The surface this nanobody covered joined a largely hydrophobic stretch of strand, a glycine-proline turn and a nearby helix bearing an arginine. It belonged to carbon monoxide dehydrogenase from Bacillales. Nothing was measured at the bench: all structures and effects on binding were computed.

Target sequence: MEGMLLKIEYQHIFGLPRKIVWKYIKDEKVLGSAIPSCRSFVQTSTGLYQAEMEIILGPLKDVFAIEVKLEKEKIPSYFHLTLKGKGNLGEVNSEAELFLSDHHGSTQLSIQAEANVTGTLSGAAERVLNGGANKGIEKFFQSLEKEMKKNLYLLRKGRKV

Starting nanobody: AVQLQASGGGFVQPGGSLRLSCAASGFTSSIDYMGWFRQAPGKEREFVSAIDLETGRPYYADSVKGRFTISRDNSKNTVYLQMNSLRAEDTATYYCAAINNDGFIFSQTTYWGQGTQVTVSS

Predicted starting complex, target first:
């Protein structure tokens, strides 16, 4: 199997107001701290990021060079995301729509994404996304929310770490 | 207690064949993958081959494709690695591994056997 099209639909409720989620969900420090095994995550210009990440999928381990582009922003409610990743064992090309809406003082994030994963990684990636994706995605967004709250707390105290 | 018992290593001339086996016991949850990694002196442990125990889909490192074949016996939690056309570069300690995927691409639990020596030399 050369390639695999994967579809992801996911929702998460952040215990934070929408403008706060919007500010931090695009922040390179917050994103880099929330991703385990992330070697670098750098914003290179407005809406453009480059990252290097260790990826572990079953028996397979690789280091991916990743480009992320955010576009078509409707502040503070929507953006389109394009992700391209390349490693020794495969490549990923993904597009996603991210929507933020108010949820009783909190924020609901809705994600609709498609990914094309090619190479040796495609079967293992499908298994992660189909068999355990909710658990893994939930852990990521919990970590992301923790980092957002940490940064907000530090900002309110007049400190930047 | 989780145990992985590997066997079948040995000494062989270049071009020869060996068959490794690994039996798993003591697991309380399902195993997602079983397979083999190897480590030569002074090098990092590297992936050789694995099989998805649910689907039967095999995976191979590029260096062994076409020469090695992995297979399974799910009734006994046993995997086999048929190694053909062996080369000096295949000399290493071969470790059986069992992998439980926790649903996140940055982490998983890997259990290791004690290793079996494969030596390919004239």
């Amino acid at each position: 199997m050369e390639g695999m099209l994967l579809k992801i639909e996911y929702q998460h409720i952040f215990g934070l107001p929408r403008k706060i989620v919007w500010k931090y969900i695009k922040d390179e420090k917050v994103l880099g701290s929330a991703i385990p095994s992330c070697r670098s995550f750098v914003q290179t210009s407005t809406g453009l990021y480059q990252a290097e990440m260790e990826i572990i999928l079953g028996p397979l381990k690789d280091v991916f060079a990743i480009e992320v582009k955010l576009e078509k922003e409707k502040i503070p409610s929507y953006f389109h995301l394009t992700l391209k990743g390349k490693g020794n064992l495969g490549e990923v090309n993904s597009e996603a729509e991210l929507f933020l809406s108010d949820h009783h003082g909190s924020t609901q994030l809705s994600i609709q994404a498609e990914a094309n994963v090619t190479g040796t990684l495609s079967g293992a990636a499908e298994r992660v996304l189909n068999g355990g994706a909710n658990k893994g995605i939930e852990k990521f967004f919990q970590s992301l929310e923790k980092e957002m709250k940490k940064n907000l707390y530090l900002l309110r105290k007049g400190r930047k770490v | 207690a989780v145990q992985l018992q590997a066997s079948g290593g040995g000494f062989v001339q270049p071009g020869g064949s060996l068959r490794l086996s690994c039996a798993a016991s003591g697991f309380t949850s399902s195993i997602d993958y079983m397979g083999w990694f190897r480590q030569a002196p002074g090098k990092e442990r590297e992936f050789v081959s694995a099989i998805d125990l649910e689907t039967g889909r095999p995976y191979y490192a590029d260096s062994v494709k076409g020469r090695f074949t992995i297979s399974r016996d799910n009734s006994k939690n046993t995997v086999y690695l048929q190694m053909n056309s062996l080369r000096a570069e295949d000399t290493a300690t071969y470790y059986c591994a069992a992998i439980n995927n926790d649903g996140f691409i940055f982490s998983q639990t890997t259990y290791w056997g004690q290793g079996t020596q494969v030596t390919v030399s004239s």

Numbering runs sequentially along each chain, without an antibody scheme. At the start, binder Asp32 and Asp52 formed salt bridges with target Arg127. Binder Tyr33, Phe47, Ala50, Tyr59 and Ile99 gathered around the target's Gly58-Pro59 turn, while CDR3 lay along the strand leading into it. Each variant was compared with its parent, the best design up to that point.

The first variant, p.Asp32Ser in CDR1, scored level with the parent and was not kept. Serine still touched target Arg127 but gave up the salt bridge, perhaps tolerably because binder Asp52 offered another.

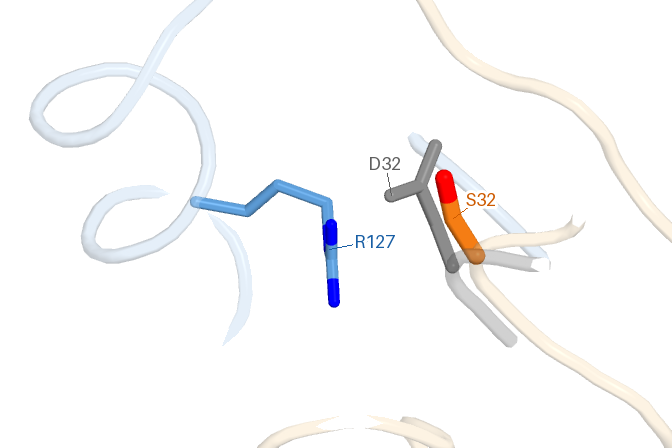
The p.Asp32Ser edit beside target Arg127, with the old side chain gray, the new one orange and the target blue. Throughout, dashed lines are the polar contacts of just the one model drawn; a bond that most other predictions lack is treated as absent in the text.

With p.Asp52Gln + p.Ile99Val + p.Ile105Val, predicted binding was weaker. The edits removed a charge paired with target Arg127 and shortened side chains resting on the turn and on target Leu57 and Val128. Any of these losses could have mattered, and the variant could not be placed reliably.

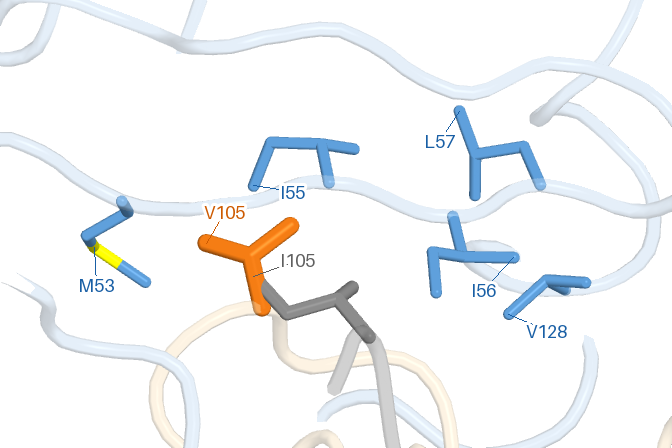
The p.Ile105Val edit near target Ile56, Leu57 and Val128.

Next, p.Asp32Trp scored below the parent, leaving its binding geometry uncertain. Since serine had shed the same charge without penalty, the bulk of tryptophan beside target Arg127 was the likelier problem.

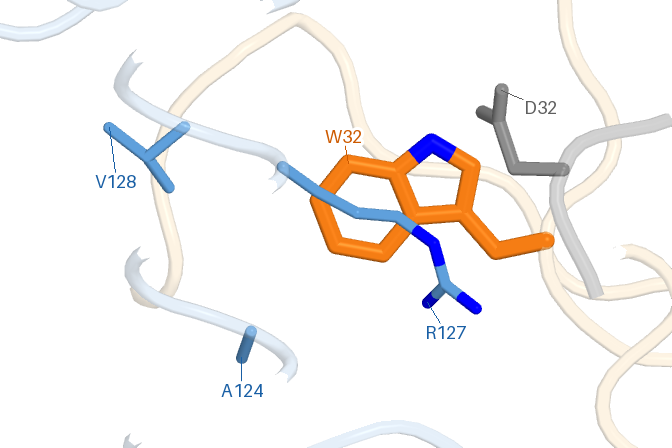
The p.Asp32Trp edit with target Ala124, Arg127 and Val128.

In CDR3, p.Gln108Leu made the modelled interaction weaker. Glutamine had leaned on target Ile56 and hydrogen-bonded to the backbone of Gly58. A leucine side chain cannot make that bond, a plausible cause, though no dependable structure confirmed it.

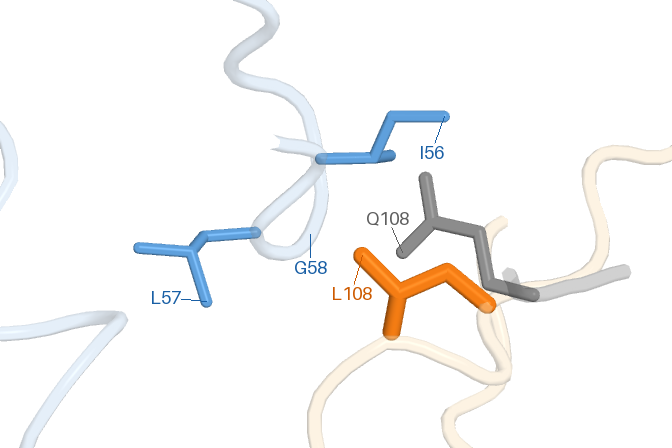
The p.Gln108Leu edit, overlaid on the parent's pose, with target Ile56, Leu57 and Gly58.

The combination p.Asp32Ser + p.Tyr33Gly + p.Phe104Glu scored below the parent and found no clear placement. Binder Tyr33 had spanned the turn and target Arg127, while Phe104 had touched target Gly136. With serine tolerated alone, suspicion fell on the lost tyrosine ring or the new glutamate.

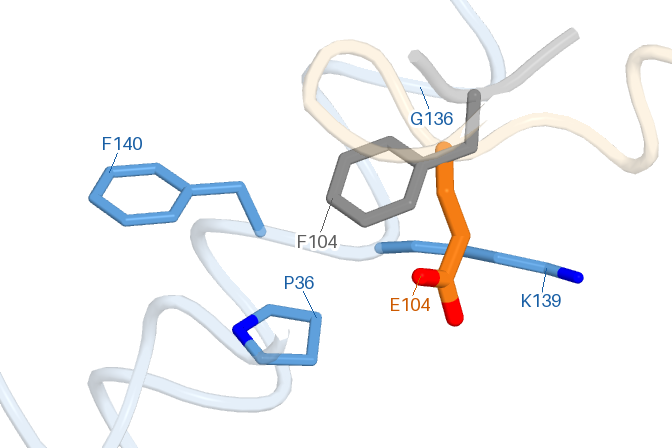
The p.Phe104Glu edit near target Pro36, Gly136, Lys139 and Phe140.

For p.Tyr59Arg + p.Asn101Ile + p.Ile105Thr, predicted binding was weaker. Binder Tyr59 had covered target Pro59 and Leu60 and hydrogen-bonded to the Ala124 backbone, whereas binder Asn101 had only grazed target Val128. Making positions 59 and 105 more polar may have cost hydrophobic contact, but the new contacts were unresolved.

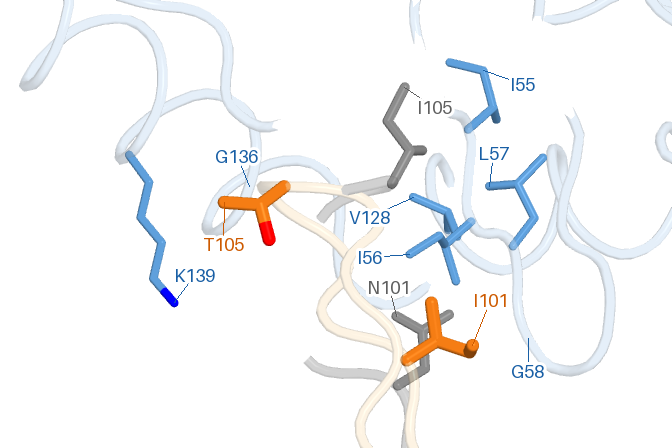
The p.Ile105Thr and p.Asn101Ile edits on the parent's pose, with target Ile56, Leu57 and Val128.

The modelled interaction also got weaker with p.Glu54Asp + p.Ile99Lys + p.Asn100Glu. Binder Glu54 and Asn100 had made little or no contact, but Ile99 had sat against the turn. A charge there could be costly to bury, although no trustworthy pose emerged to support that reading.

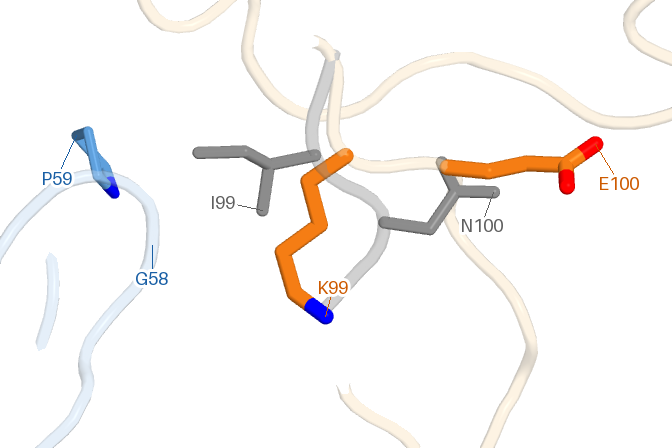
The p.Ile99Lys and p.Asn100Glu edits on the parent's pose, beside target Gly58 and Pro59.

Then p.Glu54Asp + p.Ile105Phe + p.Gln108Ala scored below the parent. It shortened a peripheral acid, enlarged the side chain facing target Leu57 and removed the amide that bonded to target Gly58. That last loss echoed the leucine variant, but the arrangement was uncertain and the edits could not be separated.

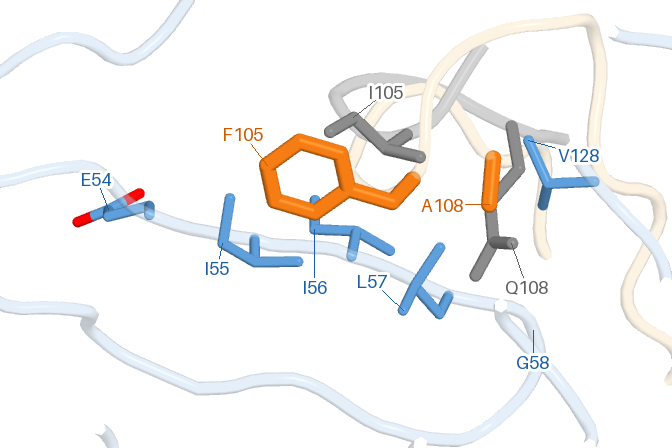
The p.Ile105Phe and p.Gln108Ala edits on the parent's pose, near target Ile56, Leu57 and Gly58.

With p.Asn101Asp + p.Phe104Gly, predicted binding was stronger, and this variant became the parent. Binder Asp101 now rested against target Arg127, while Gly104 gave up the contact with target Gly136 and only brushed Ile56 and Val128. Binder Tyr59 also reached target Thr120. An acid near the arginine, a more flexible loop, or both may have helped.

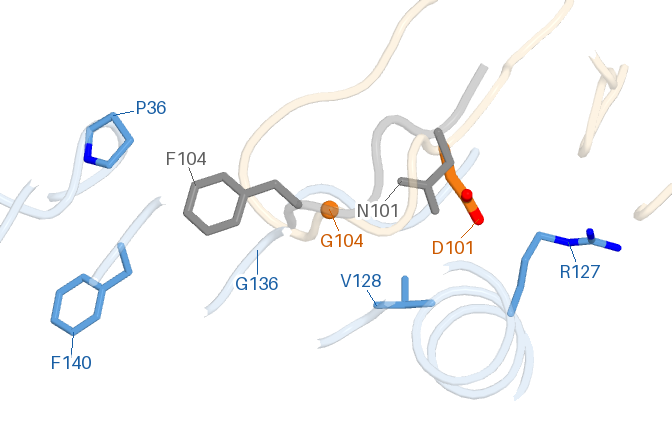
The p.Phe104Gly and p.Asn101Asp edits with target Arg127, Val128 and Gly136.

Against this parent, p.Glu54Trp + p.Tyr59Lys + p.Gly103Ile made the modelled interaction far weaker. Binder Glu54 had by now formed a salt bridge with target Arg127, and Tyr59 had lain against target Leu60 and Thr120. Both side chains were replaced, and isoleucine possibly crowded the target near Gly131, though its position was unreliable.

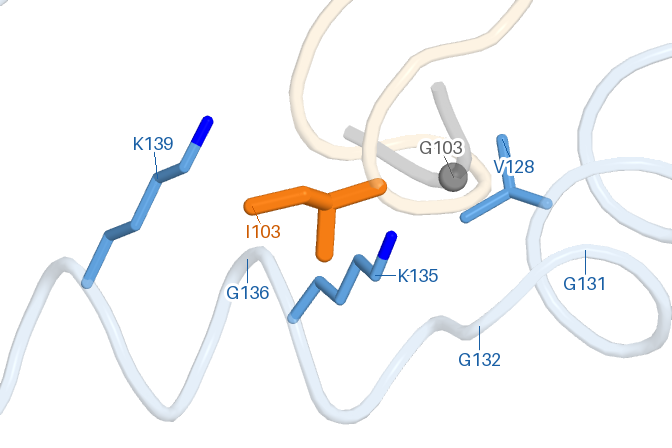
The p.Gly103Ile edit on the parent's pose, near target Gly131, Gly132 and Gly136.

The variant p.Tyr33Gln + p.Ala50Gly + p.Gln108Leu scored far below the parent, with no settled orientation. All three original residues had touched the target's turn, so the edits probably stripped away both packing around Pro59 and the hydrogen bond to Gly58.

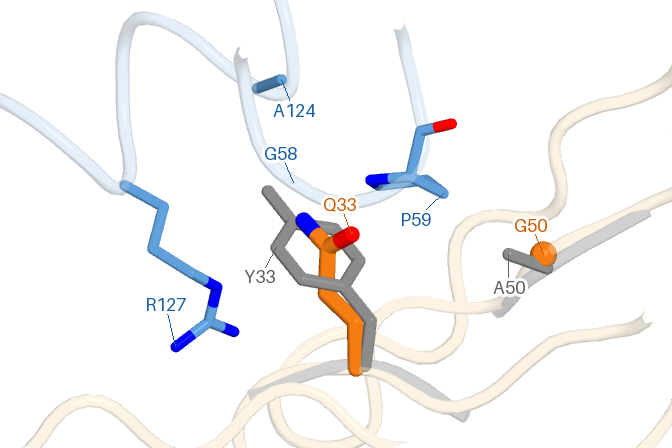
The p.Tyr33Gln and p.Ala50Gly edits on the parent's pose, with target Gly58, Pro59 and Arg127.

For p.Tyr33Leu + p.Asp52Asn + p.Ile105Leu, predicted binding was again much weaker. These mild-looking edits removed a ring from the turn, neutralized a partner of target Arg127 and reshaped the side chain facing target Leu57 and Val128. The complex was too uncertain to show which mattered most.

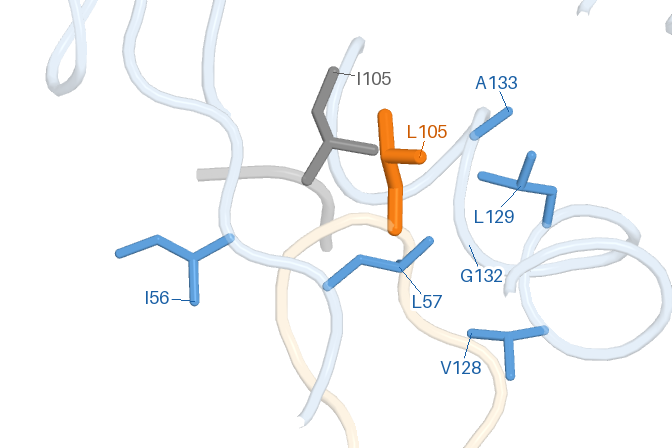
The p.Ile105Leu edit among target Leu57, Val128 and Leu129.

Next, p.Gly103Thr + p.Ile105Thr + p.Phe106Leu scored above the parent and was carried forward. Binder Thr103 met target Gly131, and position 105 left target Leu57 and Val128 for Lys139. Position 106 moved from target Ile35 and Pro36 to Leu57, suggesting a rearranged loop in which leucine took over the hydrophobic role. Binder Asp101 traded target Arg127 for a hydrogen bond to the Gly58 backbone, while binder Gln108 lost its packing there.

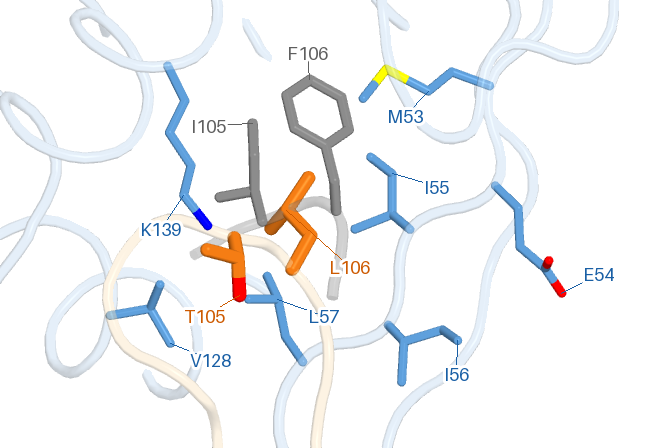
The p.Phe106Leu and p.Ile105Thr edits with target Leu57, Val128 and Lys139.

The reversal p.Thr105Ile made the modelled interaction weaker. Isoleucine returned from target Lys139 to Leu57, binder Thr103 gained a backbone bond with target Gly136, and Gln108 settled against target Gly58 again. Binder Asp101 lost its bond to that glycine, but the contacts did not clearly explain the decline.

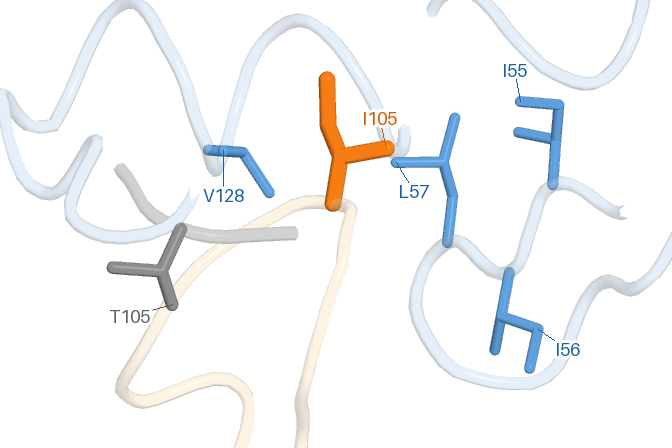
The p.Thr105Ile edit, with the parent laid onto the new pose, near target Ile56, Leu57 and Val128.

With p.Thr105Phe + p.Leu106Phe + p.Gln108Arg, predicted binding was stronger, giving a new parent. Binder Phe105 contacted target Leu57, Val128 and Leu129 and made a backbone bond with Ile56, while binder Phe106 reached target Ile35, Pro36 and Ile55. Binder Arg108 hydrogen-bonded to the backbone of target Gly58 and Pro59, despite the like charge of Lys61 nearby. Together these gains apparently outweighed losing the bond from binder Asp101 to the turn.

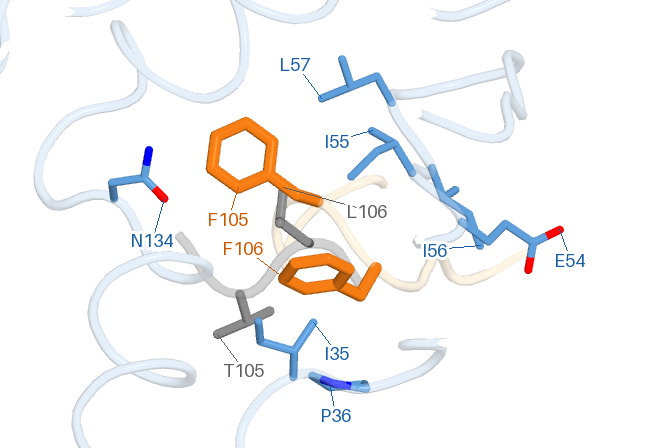
The p.Thr105Phe and p.Leu106Phe edits, with the parent laid onto the new pose, near target Ile35, Pro36 and Leu57.

Then p.Thr103Gly scored above the parent and was kept. Threonine had only skimmed target Gly136 and Lys139, whereas glycine bonded backbone to backbone with Gly136, and binder Asp101 gained contact with target Val128. Removing the side chain probably let the main chains approach.

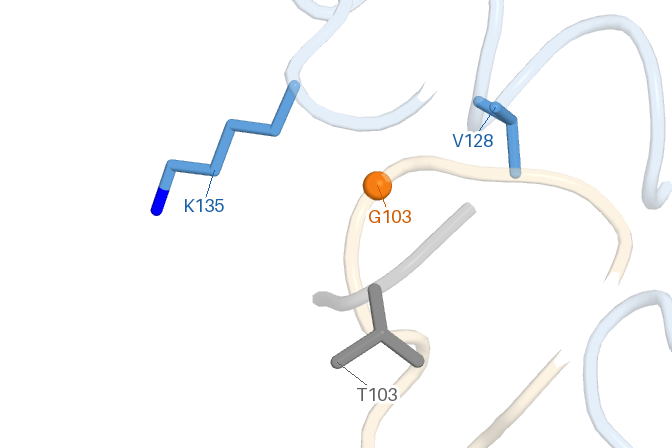
The p.Thr103Gly edit, with the parent laid onto the new pose, beside target Val128 and Lys135.

The edit p.Arg108Asn left predicted binding about unchanged, so the parent stayed. Asparagine kept the contact with target Ile56 and the bond to Gly58. It lost the bond to target Pro59, which binder Tyr59 also stopped touching, but removing a positive charge near target Lys61 may have compensated.

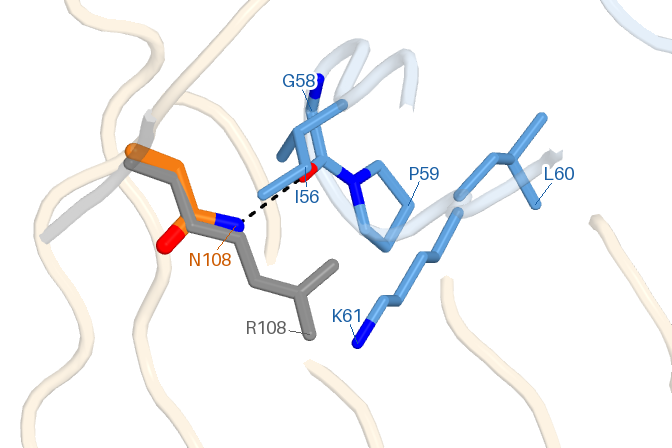
The p.Arg108Asn edit with target Ile56, Gly58, Pro59 and Lys61.

The best design was therefore the one produced by p.Thr103Gly. It differed from the start by p.Asn101Asp + p.Phe104Gly + p.Ile105Phe + p.Gln108Arg, scored far above it and had a confidently predicted interface.

Final sequence: AVQLQASGGGFVQPGGSLRLSCAASGFTSSIDYMGWFRQAPGKEREFVSAIDLETGRPYYADSVKGRFTISRDNSKNTVYLQMNSLRAEDTATYYCAAINDDGGFFSRTTYWGQGTQVTVSS

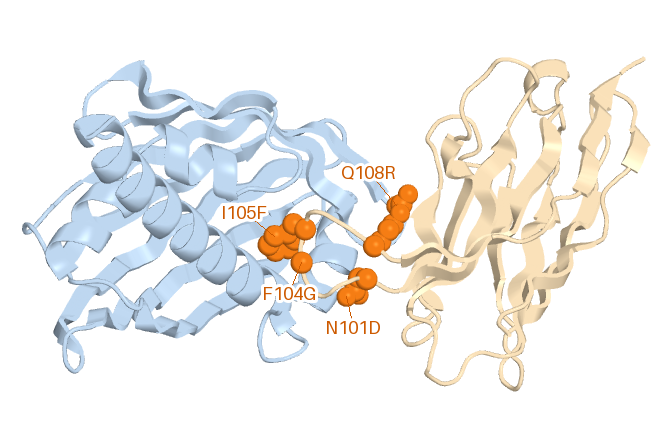
The whole final complex, with the target pale blue, the binder pale orange and side chains differing from the start as orange spheres.

The predictions favored a binder that enclosed the target's turn with aromatic and nonpolar side chains, here Tyr33, Phe47, Ala50, Tyr59 and Ile99, and met target Arg127 with acids at positions 52 and 54. Binder position 32 accepted aspartate or serine but not tryptophan. Variants that removed either tyrosine or put a charge at 99 fared worse, although always alongside other edits.

In CDR3, the favored arrangement had glycine at 103 for a close backbone approach, Asp101 together with Gly104, and phenylalanines at 105 and 106 against the hydrophobic surface around target Leu57 and Pro36. Binder position 108 did best with a hydrogen-bond donor for target Gly58, not necessarily charged, and leucine there was one to avoid. The preference at 105 depended on context: phenylalanine and threonine each appeared in both stronger and weaker predicted binders, so that side chain was best chosen together with the rest of its loop.